Designing a nanobody against a DUF6883 domain-containing protein

The target is a DUF6883 domain-containing protein from Cytophagales. Its site spans helices, strands and loops, and is rich in lysine, arginine and tyrosine. All structures and binding outcomes here are computed, not measured.

Target sequence: MHLPNFSNAYIDLKKLSEYCLNDDHPIGKYKARLFKSALNISKEHATILKNEILRKLPTSEAALGGKDHFGIRYSVNIKIVIFEKEAKVCTAWIIKEGESFPRLTSCYIKK

Starting nanobody: QVQLQESGGGLVQPGGSLRLSCAASGFTEDFFEMSWVRQAPGEGREWVSSIFPVGGETFYAKSVKGRFTIARDNVKNTLYLLMDSLKSDDTAVYYCAKARDPEAWQPSSWGQGTQVTVSS

Residues are numbered sequentially along each chain. Each round alters the parent sequence, the best design so far, and only changes predicted to improve it are kept.

Round 1. Binder Glu29 in CDR1 rests against target Asp68, and binder Glu57 in CDR2 against target Tyr108. Is this binder improved by E29L/E57W?

Prediction: It appears not; binding worsens. The variant cannot be placed reliably. Losing acidic groups may be costly at a lysine-rich site, but neither change can be blamed alone.

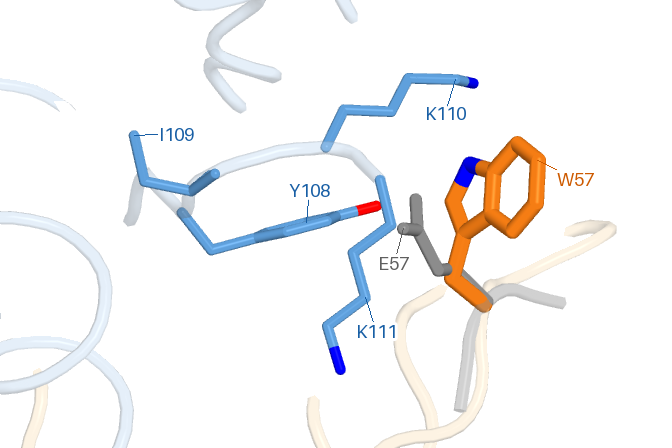
E57W is overlaid on the parent pose, with the old side chain gray, the new one orange, and target Tyr108, Ile109, Lys110 and Lys111 blue. Each close-up shows one of several predicted models, with close polar atoms joined by dashes; the description keeps to bonds found in a majority of the models.

Round 2. Binder Glu33 in CDR1 forms a hydrogen bond with target Tyr19 and a salt bridge with target Lys31. How would E33Y change engagement with the target?

Prediction: It weakens engagement. No dependable binding mode emerges. Tyrosine is bulkier and uncharged, so the salt bridge is probably missed.

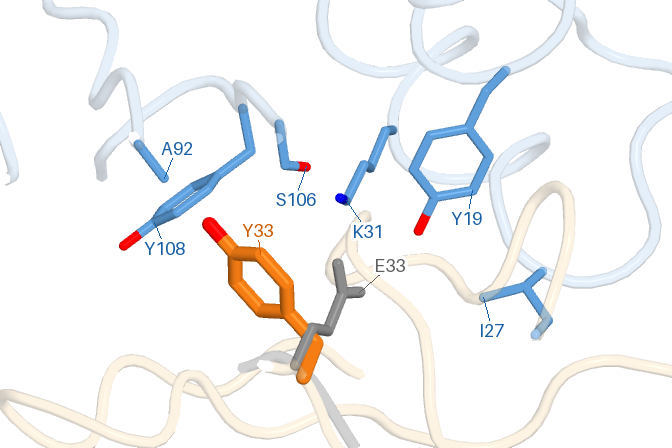
E33Y is overlaid on the parent pose near target Tyr19 and Lys31.

Round 3. Binder Glu33 holds target Tyr19 and Lys31, while binder Phe59 in CDR2 leans on target Tyr108. What does E33N/F59Y do to complex formation?

Prediction: Complex formation is disfavoured. The new contacts are uncertain. Asparagine also removes the charge at position 33, a plausible cause, though F59Y may contribute.

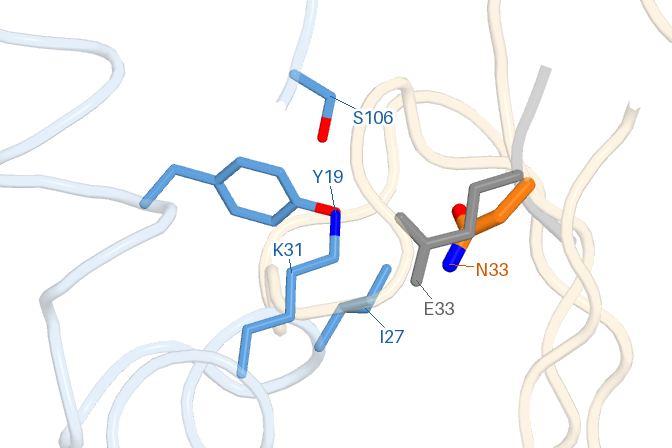
E33N is overlaid on the parent pose near target Tyr19 and Lys31.

Round 4. Binder Phe31 in CDR1 lies against target Arg73. Does F31E help, hurt or stay neutral?

Prediction: Neutral. Glutamate might pair with the arginine, offsetting the lost ring, but the pose is too uncertain to tell.

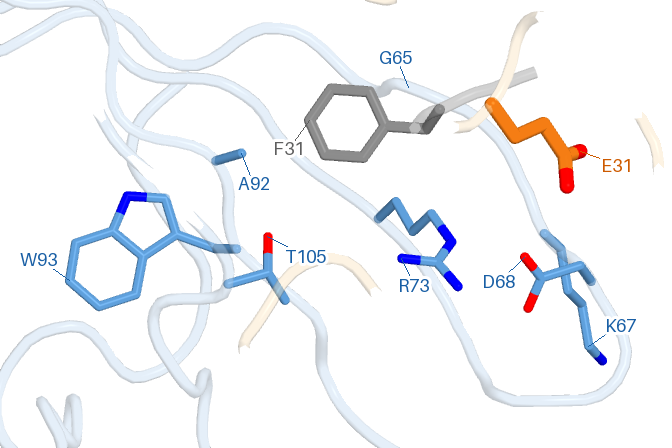
F31E is overlaid on the parent pose near target Asp68 and Arg73.

Round 5. Binder Val54 in CDR2 grazes target Gly65, Ser75 and Tyr108, and binder Ala99 in CDR3 just reaches target Tyr19. Is the binder improved by V54F/A99E?

Prediction: It appears so, by a large margin. Phe54 packs against target Gly65 and Arg73, and Glu99 forms a salt bridge with target Lys15. Binder Phe31 gains target Gly66 and Lys67, and binder Glu103 gains target Arg103, although binder Trp105 leaves target Tyr19. Fuller packing and charge pairing may both contribute. This variant becomes the parent sequence.

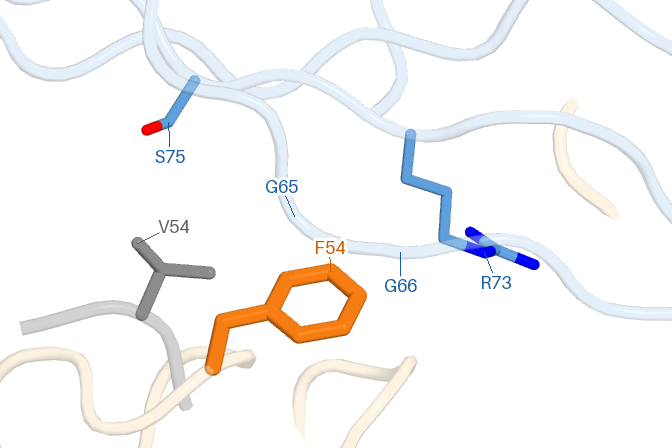
V54F is shown with target Gly65, Arg73 and Ser75.

Round 6. Binder Phe59 now touches target Tyr30, Leu34, Tyr108 and Lys111. How would F59I change engagement?

Prediction: It weakens engagement greatly. Of those partners, Ile59 keeps only Tyr30, and binder Glu57 loses target Tyr108. The branched side chain probably cannot span this patch, and a new salt bridge from binder Glu99 to target Lys31 does not compensate.

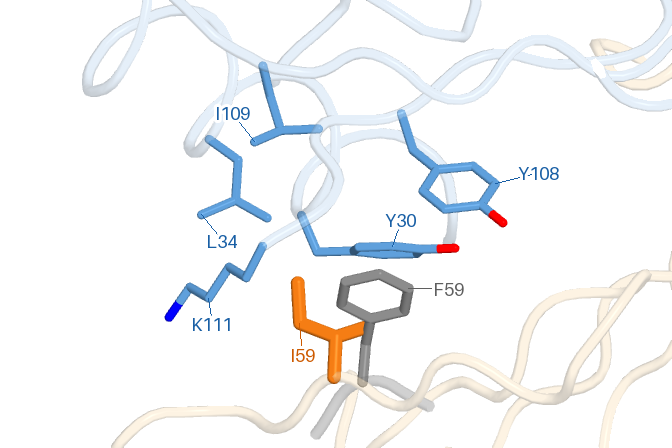
F59I is shown with target Tyr30, Leu34 and Tyr108.

Round 7. Binder Phe31 covers target Gly66, Lys67, Asp68 and Arg73. What does F31N do to complex formation?

Prediction: Complex formation is strongly disfavoured. The binder has no trustworthy placement. In this parent sequence, a small polar amide is probably a poor substitute for the ring's broad contact with the strands.

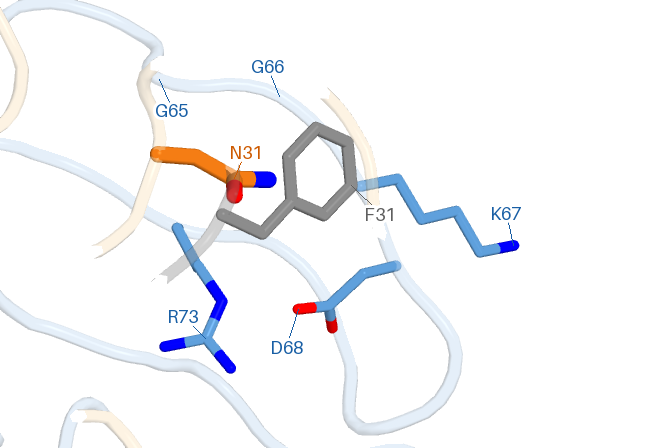
F31N is shown with target Gly66, Lys67, Asp68 and Arg73.

Round 8. Binder Phe59 still spans target Tyr30, Leu34, Tyr108 and Lys111. Does F59M help, hurt or stay neutral?

Prediction: Hurts. Met59 keeps only target Tyr30 and Leu34, and binder Glu57 again loses target Tyr108. Methionine seems to replace the ring only partly, despite extra contacts at binder Phe31 and Phe54.

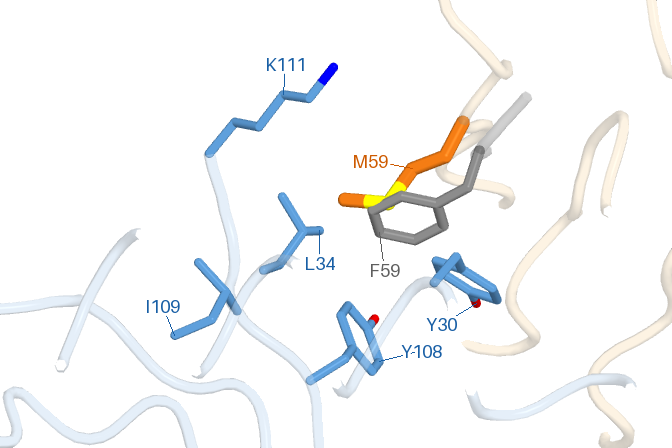
F59M is shown with target Tyr30, Leu34 and Tyr108.

Round 9. Binder Gln106 in CDR3 has no lasting contact with the target. Is the binder improved by Q106M?

Prediction: It appears not; binding worsens sharply. Met106 merely brushes target His25, while binder Phe31 loses target Lys67 and Asp68. The local contacts do not explain the drop, which may reflect altered loop shape.

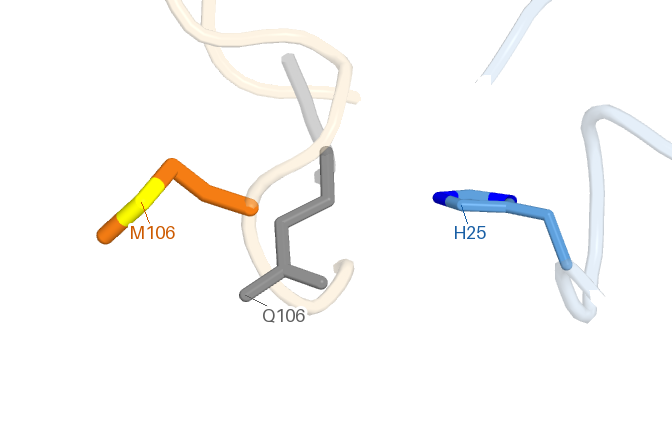
Q106M is shown with target His25.

Round 10. Binder Glu103 in CDR3 rests against target Arg103. How would E103Q change engagement?

Prediction: It weakens engagement greatly. Gln103 finds no stable partner and the pose shifts, with binder Phe54 gaining target Ala92 and binder Glu57 losing target Tyr108. Since glutamine is nearly the same size, the negative charge probably helps position the binder.

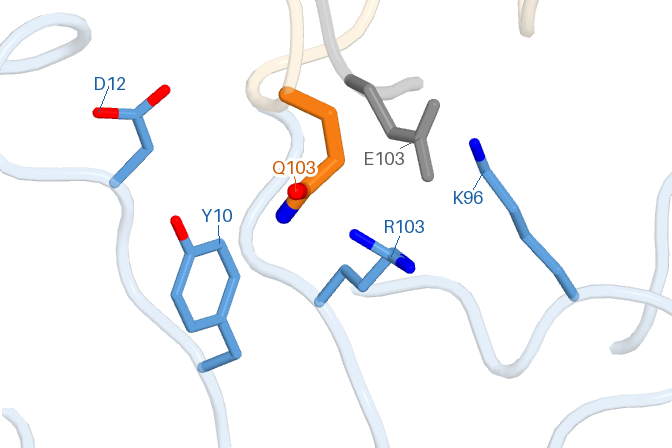
E103Q is shown with target Lys96 and Arg103.

Round 11. Binder Phe31 lies across target Gly66, Lys67, Asp68 and Arg73. What does F31L do to complex formation?

Prediction: Complex formation is essentially unaffected. Leu31 keeps all but target Lys67, and binder Phe54 gains target Ser75. Hydrophobic bulk seems sufficient here without an aromatic ring. Phe31 stays.

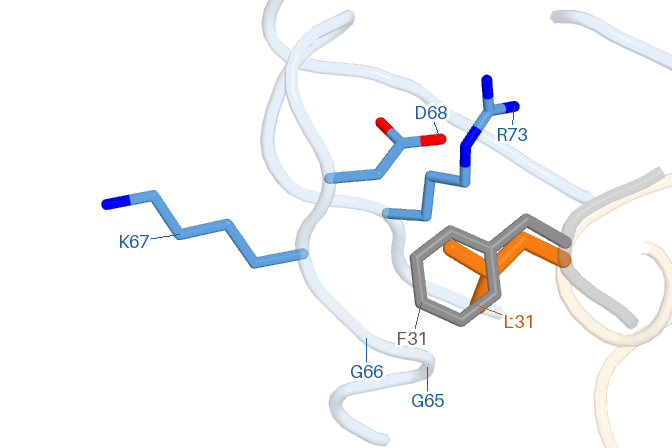
F31L is shown with target Gly66, Asp68 and Arg73.

Round 12. Binder Phe54 touches target Gly65 and Arg73. Binder Glu57 packs against target Tyr108 and Lys110, with a hydrogen bond to the first and a salt bridge to the second. Does F54S/E57Y help, hurt or stay neutral?

Prediction: Hurts badly. No reliable arrangement is found. Serine gives up packing surface and tyrosine gives up charge, and either or both could be responsible.

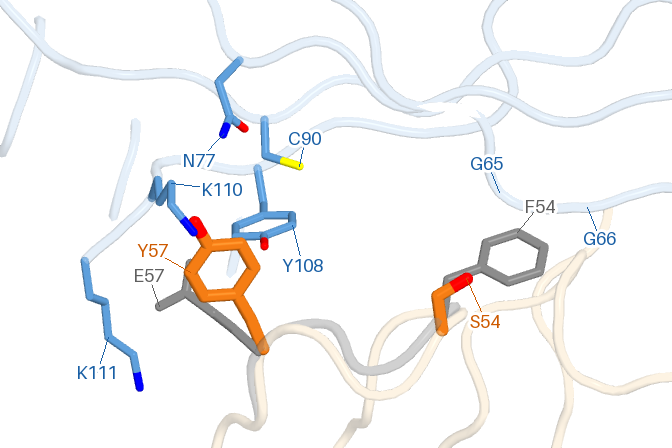
F54S/E57Y is overlaid on the parent pose near target Gly65, Tyr108 and Lys110.

Round 13. Binder Phe52 in CDR2 sits against target Ser106, Cys107 and Tyr108. Is the binder improved by F52M?

Prediction: It appears so. Met52 keeps only target Tyr108, binder Glu99 loses its salt bridge to target Lys15, and binder Glu103 leaves target Arg103. These losses do not explain the gain; perhaps a flexible side chain fits more easily. F52M joins the parent sequence.

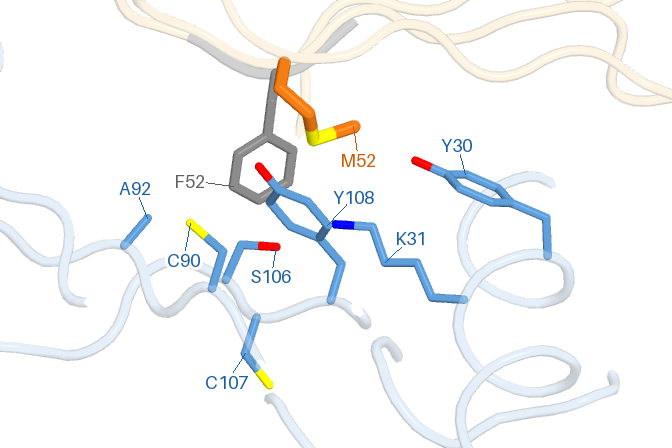
F52M is shown with target Ser106, Cys107 and Tyr108.

Round 14. Binder Glu33 now hydrogen-bonds to target Tyr19 and Tyr30 and pairs with target Lys31. How would E33Y change engagement in this setting?

Prediction: It weakens engagement greatly. The binding mode is again unresolved. Tyrosine probably cannot replace a carboxylate that both accepts hydrogen bonds and balances the lysine's charge.

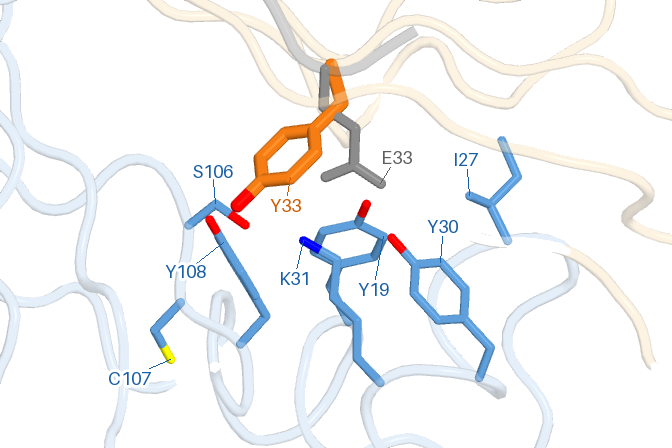
E33Y is overlaid on the parent pose near target Tyr19, Tyr30 and Lys31.

Round 15. Binder Phe32 in CDR1 contacts target Phe70 and Arg73. Binder Glu57 pairs with target Lys110 and lies against target Lys111, hydrogen-bonding to its backbone. What does F32Y/E57D do to complex formation?

Prediction: Complex formation is disfavoured. Tyr32 only skims the old partners. Asp57 keeps the salt bridge but trades target Lys111 for Tyr108. Looser packing or the shorter acid could be the cause.

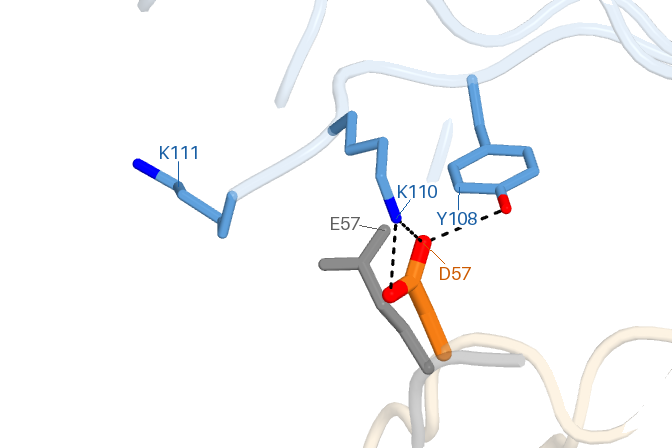
E57D is shown with target Tyr108, Lys110 and Lys111.

Round 16. Binder Pro102 in CDR3 touches target Ile94 and Thr105. Does P102F help, hurt or stay neutral?

Prediction: Helps. Phe102 packs against target Ile94, Lys96 and Arg103. Binder Asp101 gains a salt bridge to target Arg73, and the backbone of binder Arg100 hydrogen-bonds to target Lys15. The ring probably suits the isoleucine and the long basic side chains, while removing proline may let the loop settle. P102F joins the parent sequence.

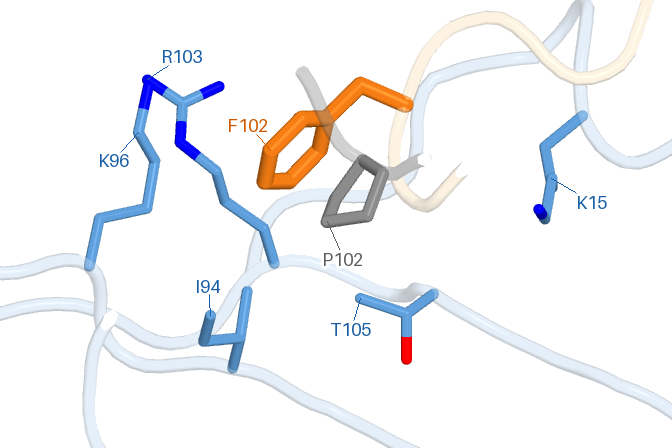
P102F is shown with target Ile94, Lys96 and Arg103.

Round 17. Binder Phe54 rests on target Gly65 and Arg73. Is the binder improved by F54P?

Prediction: It appears not; binding worsens. Pro54 touches target Ser75 instead, and binder Glu33 loses its hydrogen bond to target Tyr30. Proline probably lacks the reach of phenylalanine and may constrain CDR2.

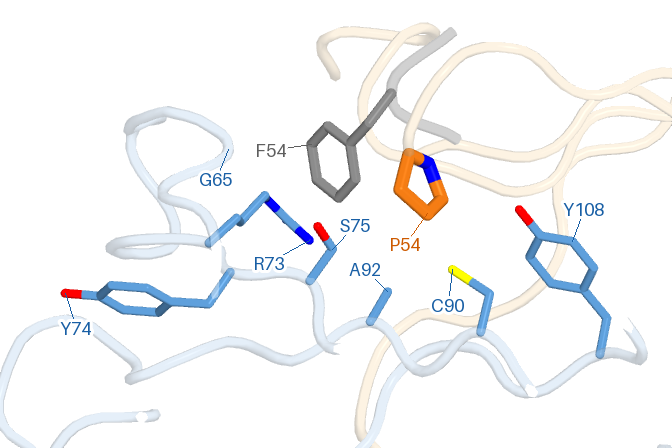
F54P is shown with target Gly65, Arg73 and Ser75.

Round 18. Binder Phe59 contacts target Tyr30, Leu34, Tyr108 and Lys111. How would F59M change engagement with F52M and P102F in place?

Prediction: It weakens engagement. Met59 keeps only target Tyr30, and binder Ser35 and Val37 lose target Ile27. Again, the lost packing seems to go unreplaced.

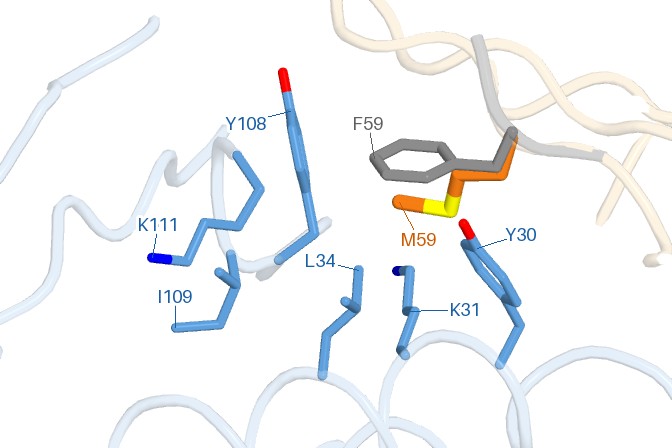
F59M is shown with target Tyr30, Leu34, Tyr108 and Lys111.

Round 19. Binder Phe59 has the same target partners: Tyr30, Leu34, Tyr108 and Lys111. What does F59N do to complex formation?

Prediction: Complex formation is about the same. Asn59 touches target Tyr30 and hydrogen-bonds to target Lys111, while binder Met52 also reaches target Tyr30. That hydrogen bond, which isoleucine and methionine do not make, may offset the lost packing. Phe59 stays.

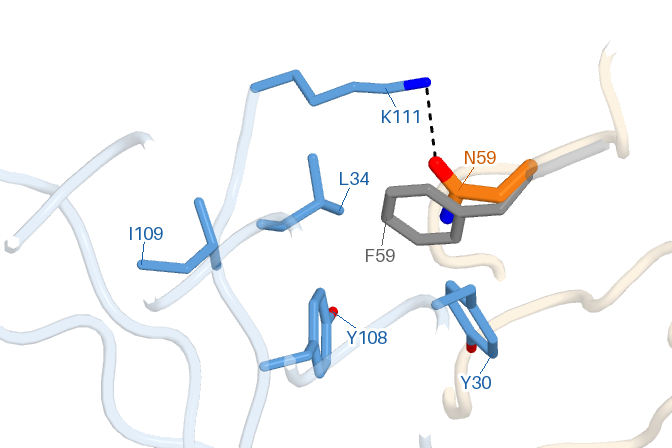
F59N is shown with target Tyr30 and Lys111.

The best design carries F52M/V54F/A99E/P102F and is predicted to bind far better than the start, with a confidently modelled interface.

Final sequence: QVQLQESGGGLVQPGGSLRLSCAASGFTEDFFEMSWVRQAPGEGREWVSSIMPFGGETFYAKSVKGRFTIARDNVKNTLYLLMDSLKSDDTAVYYCAKERDFEAWQPSSWGQGTQVTVSS

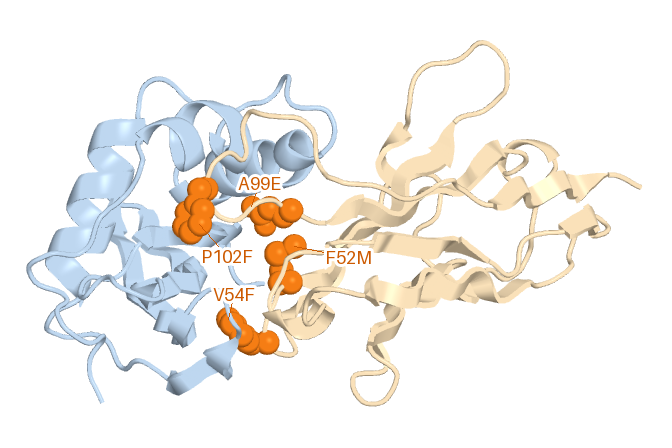
The whole complex is shown with the target pale blue, the binder pale orange and the F52M/V54F/A99E/P102F side chains as orange spheres.

Against this target, the predictions favour acidic binder residues facing its lysines and arginines. Binder Glu33, meeting target Tyr19, Tyr30 and Lys31, is the clearest case. Binder Glu57 lies against target Lys110 and Lys111, and binder Glu99 and Asp101 pair with target Lys15 and Arg73 respectively, though none of these three is tested alone.

The predictions also favour broad hydrophobic side chains around those charges: phenylalanine or leucine at binder position 31, phenylalanine at 54 and 102, and methionine over phenylalanine at 52. Position 59 takes phenylalanine, or a hydrogen-bonding asparagine about equally well.

They argue against asparagine at binder position 31, tyrosine at 33, proline at 54, and isoleucine or methionine at 59. They also advise care in CDR3, where neutralising binder Glu103 or replacing binder Gln106 with methionine is costly although those residues make little direct contact.